Designing a minibinder for a lipocalin-like protein

An arginine projects from a strand of this target, a lipocalin-like domain-containing protein from Spirosomataceae, into a site rich in methionines, leucines and tyrosines. The binder is a 72-residue miniprotein with three helices.

Target sequence: MKTMVLLVGLLGTLPGLSQSLVGTWKRTGTLINYQSGKTDDVQAMMTKSMPCTANITYEFTGNGLLKTKIPADCQQMMSAMAKLYADTRYSTSGNQITVVSPDPKLSPNSTYTYSVTGNTLIMTLTYADQPKMPNPTKAKTMVLTYQRQ

Starting binder: NMFLEPLLAHLFAHLLKEAEKNPSLGEDDYLEIAKEYLREQGIDEEDVEVLAKMAVKMLMKFLEEKRKERRR

Here is the predicted structure of the unmutated complex.
Amino acid sequence: MKTMVLLVGLLGTLPGLSQSLVGTWKRTGTLINYQSGKTDDVQAMMTKSMPCTANITYEFTGNGLLKTKIPADCQQMMSAMAKLYADTRYSTSGNQITVVSPDPKLSPNSTYTYSVTGNTLIMTLTYADQPKMPNPTKAKTMVLTYQRQ
Amino acid sequence: NMFLEPLLAHLFAHLLKEAEKNPSLGEDDYLEIAKEYLREQGIDEEDVEVLAKMAVKMLMKFLEEKRKERRR
């Protein structure tokens, strides 16, 4: 009788089994890696300047919506941007996620390589793969890091 | 929107590089630099003003905090 051999506790992976993108996240890192080899941690600078940005939430729904919630203490500075976050959709294919804005002139479709490991989401924008995206700072990648809420 | 957030991050980084090149730039200079950057990205004029002002306000706070640290 081997029924209990598949008891979830046997795998020891329950805390880390959430590979699902679906859920609510906060961004904890925005790292720009330049072609020069230099790196900027823009998230740290933004949070120092405007601490409420650490509390913006990003929800990937099961039906393909990306919902951004700007907290009340960011509204004074960011309220005009709320319309720019509205009605954003996403889709996935393998390890790639494509984000589709309702205003493609403002936000062209962007495709990231993504991974979910436990409660950490990492999304990587590789500029060589996005030739239509302007790149005056000569970035190689942008790495976005999120924590599940 | 994920693109808008990378856009803001790139704009902020761009402004920091301009500040390093010419430390004598003032807030109005950064505002024009930010607007030009956003226009080059294809952002409609109705949004350029709002996004540029936000990015420059964050830059000025960051530079002020950095100046306080250097006085040590």

All structures and outcomes here are computed, not measured, with each effect resting on how a modelled interface is rated. Every step mutates the best binder so far, called the parent.

How does the starting design respond to F3S, L4V, K17Y and K57V? The score is about level, so the parent stays. Binder F3 packs against target L106, S107, P108 and M133, whereas serine hydrogen-bonds to S110 and the P108 backbone, perhaps compensating. V4 keeps target L84 and trades L106 for Y85. Binder positions 17 and 57 lose their packing on target Y34 and M77.

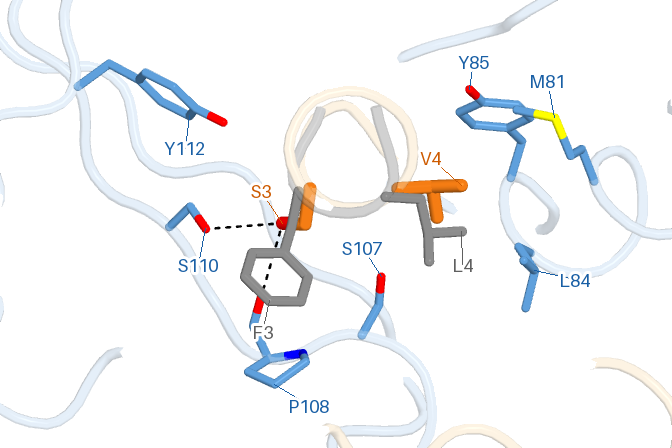
F3S and L4V near target L84, Y85, P108 and S110, with old side chains gray, new ones orange and target residues blue. Dashes in these pictures mark polar contacts in a single prediction; the text counts only contacts that most of the models share.

What do N1Y and M54V do? They are predicted to weaken binding and are dropped. The tyrosine meets target S107 instead of Y85 and T88, and the pose shifts. Binder M54 reaches target M77, M78 and M81, but valine only grazes M50, plausibly because it is too short for this methionine patch.

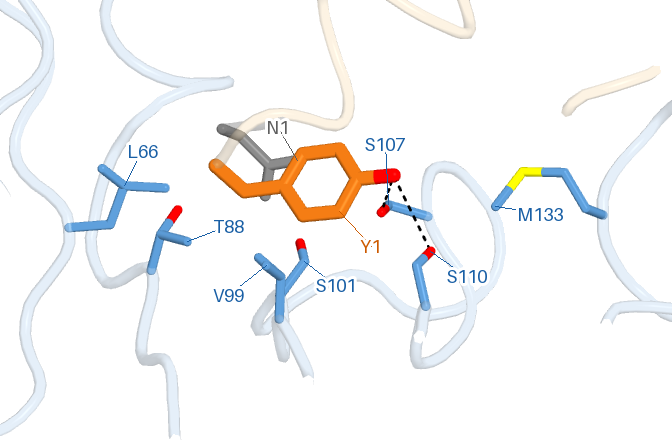
N1Y with target T88, V99, S101 and S107.

What follows from N1S, E5Q, L8V and K57H? Little changes in the calculation, and the parent stands. Binder Q5 gives up glutamate's salt bridge to target R27 but hydrogen-bonds to both R27 and Y58, which may suffice. S1 forms a backbone hydrogen bond with target L84, while V8 and H57 hardly reach the target.

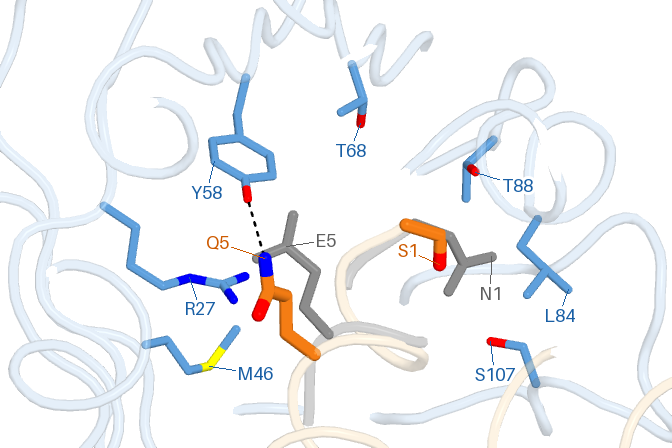
N1S and E5Q with target R27, Y58, L84 and T88.

How do Y30F and Y37F, each removing a hydroxyl from the second helix, fare? The pair is superior by the score and becomes the parent. Binder position 30 has no stable target contact either way, and both rings at 37 rest on target P136. Nearby, binder H10 gains target P136 and loses I32. These contacts offer no clear explanation.

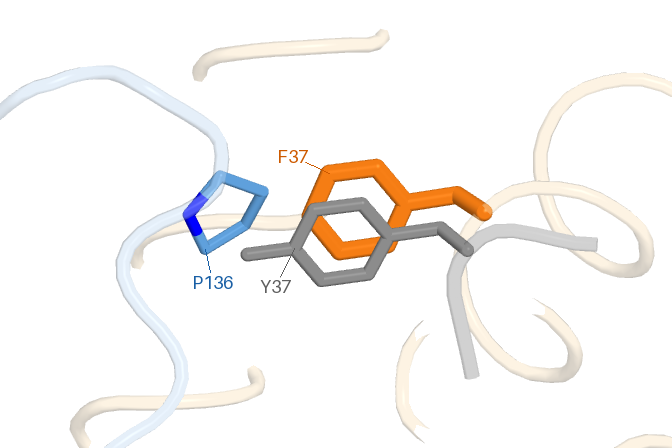
Y37F beside target P136.

What happens with L7Y, F12Y, F37K and E46Q? The calculation disfavors them, and none is kept. Binder Y7 settles on target P134, and Y12 extends from target M45 to V42 and M46. However, K37 only skims target P136, and Q46 loses a faint contact with K83. Losing the ring against the proline may outweigh the added packing.

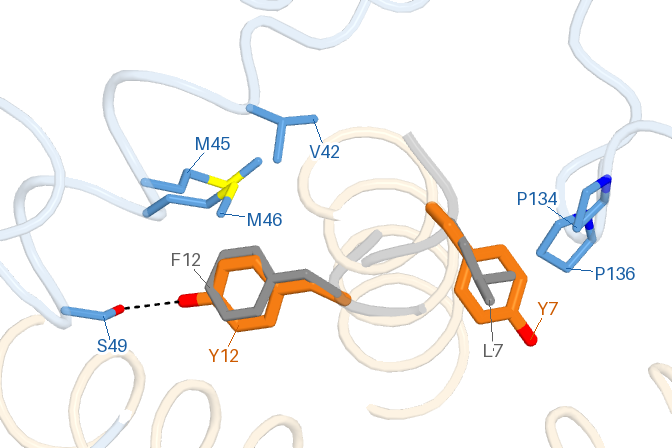
F12Y and L7Y with target V42, M45, M46 and P134.

Where do A9F and H10N lead? They are expected to reduce affinity and are set aside. Binder A9 touches target V42 and M142; phenylalanine also reaches R27, T30 and M46, possibly crowding them. N10 keeps histidine's hydrogen bond to target Y127 and adds one to the P134 backbone, but loses P136, T137 and M142. Either mutation could be responsible.

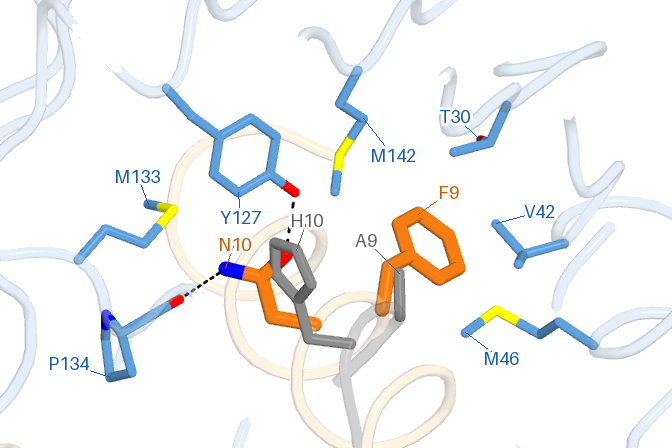
H10N and A9F with target T30, V42, Y127, P134 and M142.

What comes of L4F with the reversion F37Y? The variant is inferior by the score, leaving the parent in place. Binder F4 packs on target M81, L84 and Y85, where leucine meets L84 and L106. Y37 still lies on target P136, but binder H10 loses P136 and T137, which may be the costlier change.

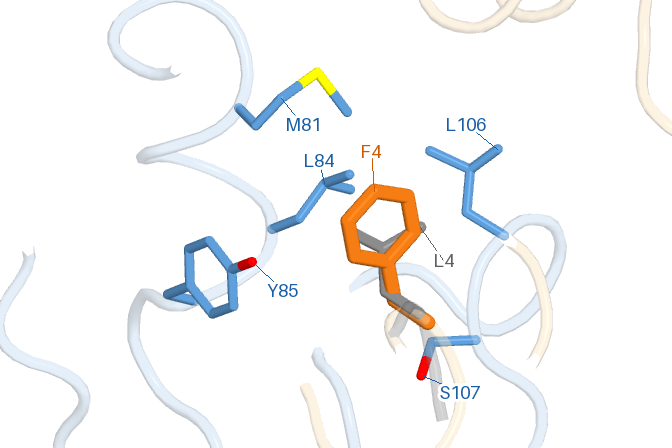
L4F with target M81, L84, Y85 and L106.

What is the effect of N1D, P6A, A9K and Q41N? They are strongly disfavored and discarded. The variant cannot be placed reliably, so its contacts are unknown. In the parent, binder N1 hydrogen-bonds to the target L84 backbone, P6 touches M142 and Q41 touches P136. A9 faces target V42 and M142, a nonpolar spot that seems ill suited to a long, charged lysine.

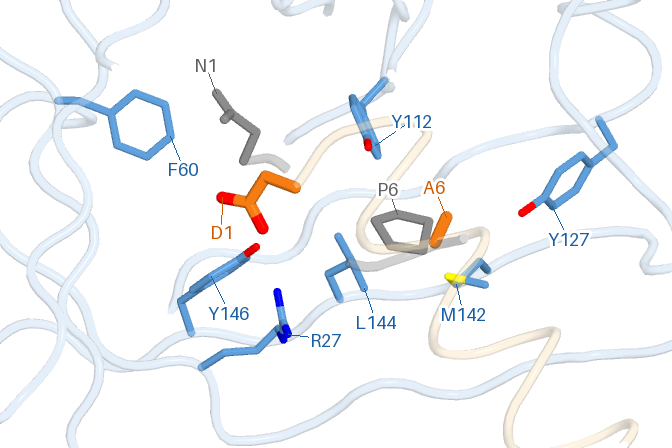
N1D and P6A, overlaid on the parent's pose, with target R27, Y112, M142 and L144.

How do P6F, E46W, V50I and F62S compare with the parent? They are far inferior by the score and are not retained. Binder F6 spreads beyond target M142 to Y112, L125, M133 and L144. Meanwhile W46, I50 and S62 hold no lasting contact, giving up a light touch on target K83 and packing on A80, M81 and M45. Crowding at position 6 or a loosened third helix could explain the drop.

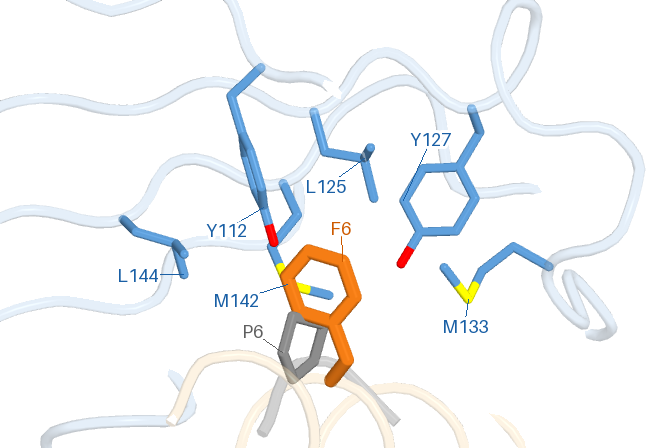
P6F among target Y112, L125, M133, M142 and L144.

What about F3W together with the loop mutations G42V, I43V and D44N? Predicted binding is essentially unchanged, as is the parent. Binder W3 meets target V99 instead of S107 and M133. V43 moves from target L106 to K105, V42 makes no firm contact, and N44 loses the salt bridge to K105. That bridge appears dispensable in this combination.

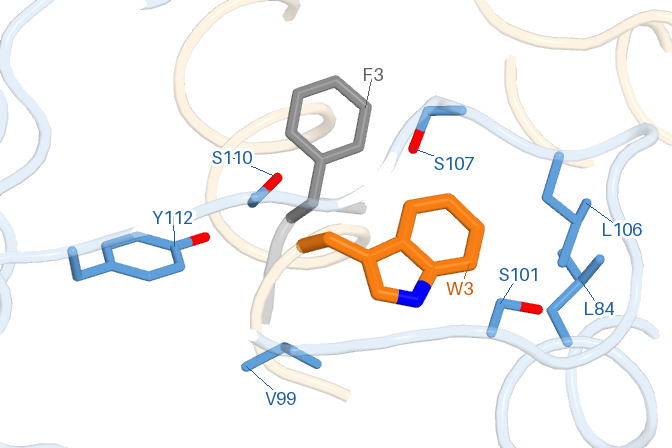
F3W with target V99, L106, S107 and S110.

What do L51Y and F62Y in the third helix bring? They are predicted to strengthen binding and are carried forward. Binder L51 only brushes target L106, whereas tyrosine packs on A80, M81 and L84 and hydrogen-bonds to the A80 backbone. Y62 keeps target M45 and adds K48 and S49. Tyrosine's ring and hydroxyl plausibly suit these partly polar helical surfaces.

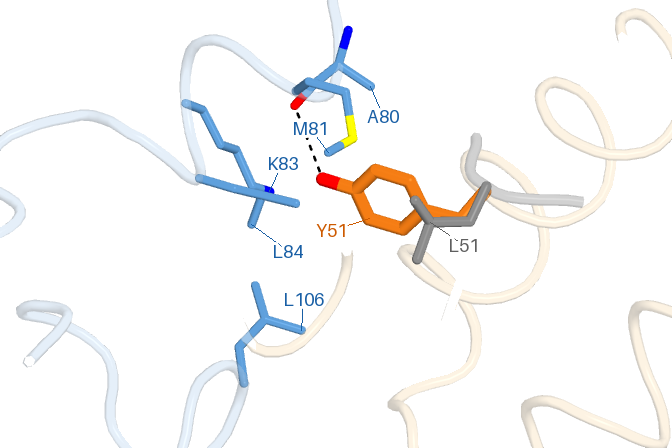
L51Y with target A80, M81, L84 and L106.

How does this parent take L4F and K61E? The pair is disfavored by the calculation and dropped. Binder F4 adds target M81 to L84, but binder Y51 loses its packing and hydrogen bond at A80, suggesting the two rings compete for space. E61 keeps target S49 and loses M50. Both variants containing L4F score lower, though neither isolates it.

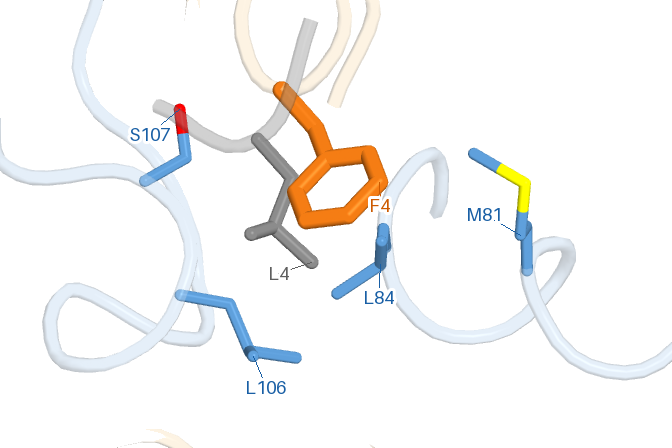
L4F with target M81, L84 and L106.

What results from N1D, E5M, H10E and E65I? Together they are expected to enhance affinity, and they form the new parent. Binder E10 lies along target N135, P136 and T137, hydrogen-bonding to both the side chain and backbone of T137, a good fit for a carboxylate. D1 and I65 turn glancing contacts into packing on target Y85 and K48, respectively. M5 exchanges glutamate's salt bridge and hydrogen bonds for packing on target R27 and M46.

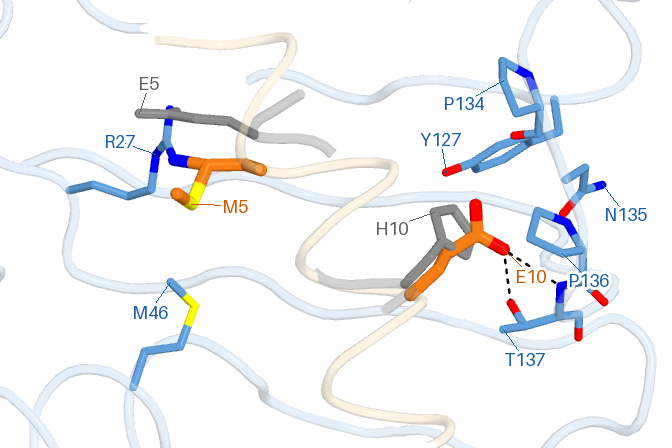
H10E and E5M with target R27, M46, N135, P136 and T137.

What do M5E, P6A, L16F and Q41N produce? The calculation favors them, and all are kept. Binder E5 regains its salt bridge to target R27 and hydrogen bond to Y58. A6 keeps target M142 but loses L125, F16 still lies on M45, and N41 adds P134 to P136. With N1D, P6A and Q41N now accommodated, A9K becomes the likeliest cause of their earlier poor showing.

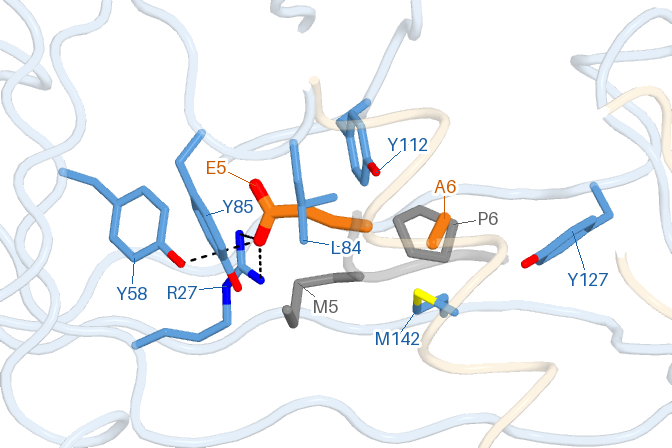
M5E and P6A with target R27, Y58, Y85 and M142.

What happens with F3M and E5R? They are predicted to weaken binding, so the parent remains. Binder M3 retains target P108, M133 and P134 but loses S107 and the backbone hydrogen bond to S110. R5 loses the bond to target Y58 and puts a positive charge beside R27, probably turning attraction into repulsion.

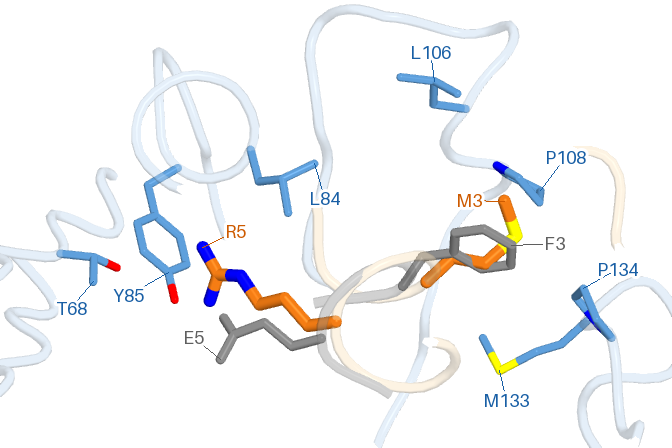
F3M and E5R with target Y85, P108, M133 and P134.

How do E5M, D44G, D47G and Y51L fare? They are far inferior by the score and are discarded. Binder M5 packs on target R27 and Y85 without glutamate's polar bonds. G47 loses the salt bridge to target K83, G44 gains a backbone hydrogen bond with K105, and L51 touches M81 and L84. Since M5 also appears in a favored variant, the glycines, which can loosen a fold, may contribute substantially.

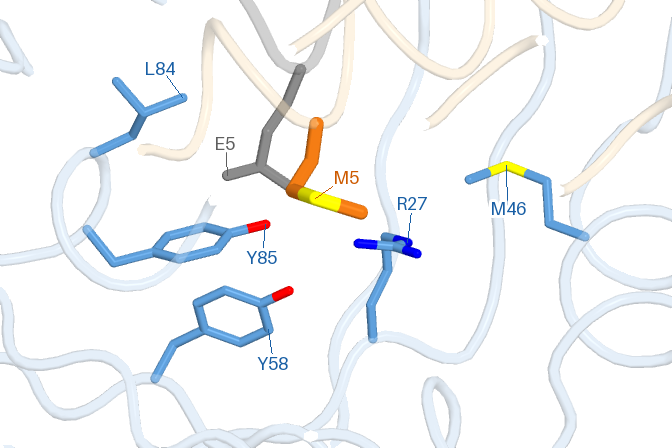
E5M with target R27, Y58, L84 and Y85.

The best design overall carries N1D, P6A, H10E, L16F, Y30F, Y37F, Q41N, L51Y, F62Y and E65I. It is far superior to the start by the score, with a confidently predicted interface.

Final binder: DMFLEALLAELFAHLFKEAEKNPSLGEDDFLEIAKEFLRENGIDEEDVEVYAKMAVKMLMKYLEIKRKERRR

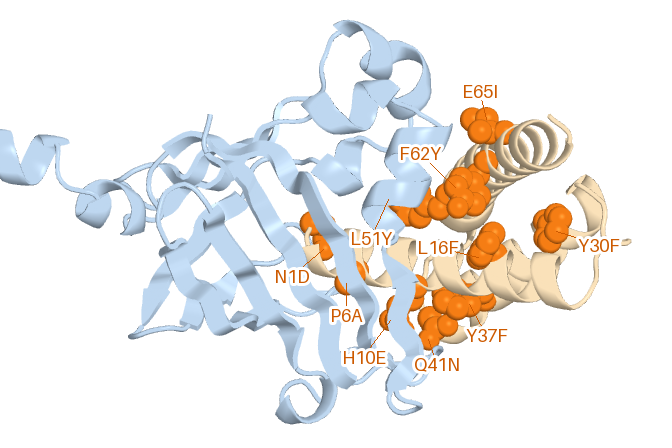
The final complex, with the target pale blue, the binder pale orange and side chains that differ from the start as orange spheres.

For this target, the predictions favor a first helix combining nonpolar packing with well-placed polar groups, although no mutation is tested alone. Binder M2 fits against target V99, Y112 and M123, and F3 against P108 and M133, though position 3 tolerates variety. Small residues at 6 and 9 suit target M142, and phenylalanines at 12 and 16 cover M45. Glutamate at 10 engages target Y127 and T137. Glutamate at 5 pairs with target R27 and Y58, but neutral residues can also serve there.

Elsewhere, the predictions favor binder F37 on target P136, Y51 and the long M54 against M81, Y62 and I65 along K48, and acidic residues facing K83 and K48. They disfavor variants with bulky rings at binder positions 4, 6 or 9, positive charge at 5, 9 or 37, or much shorter side chains at 47, 54 or 62.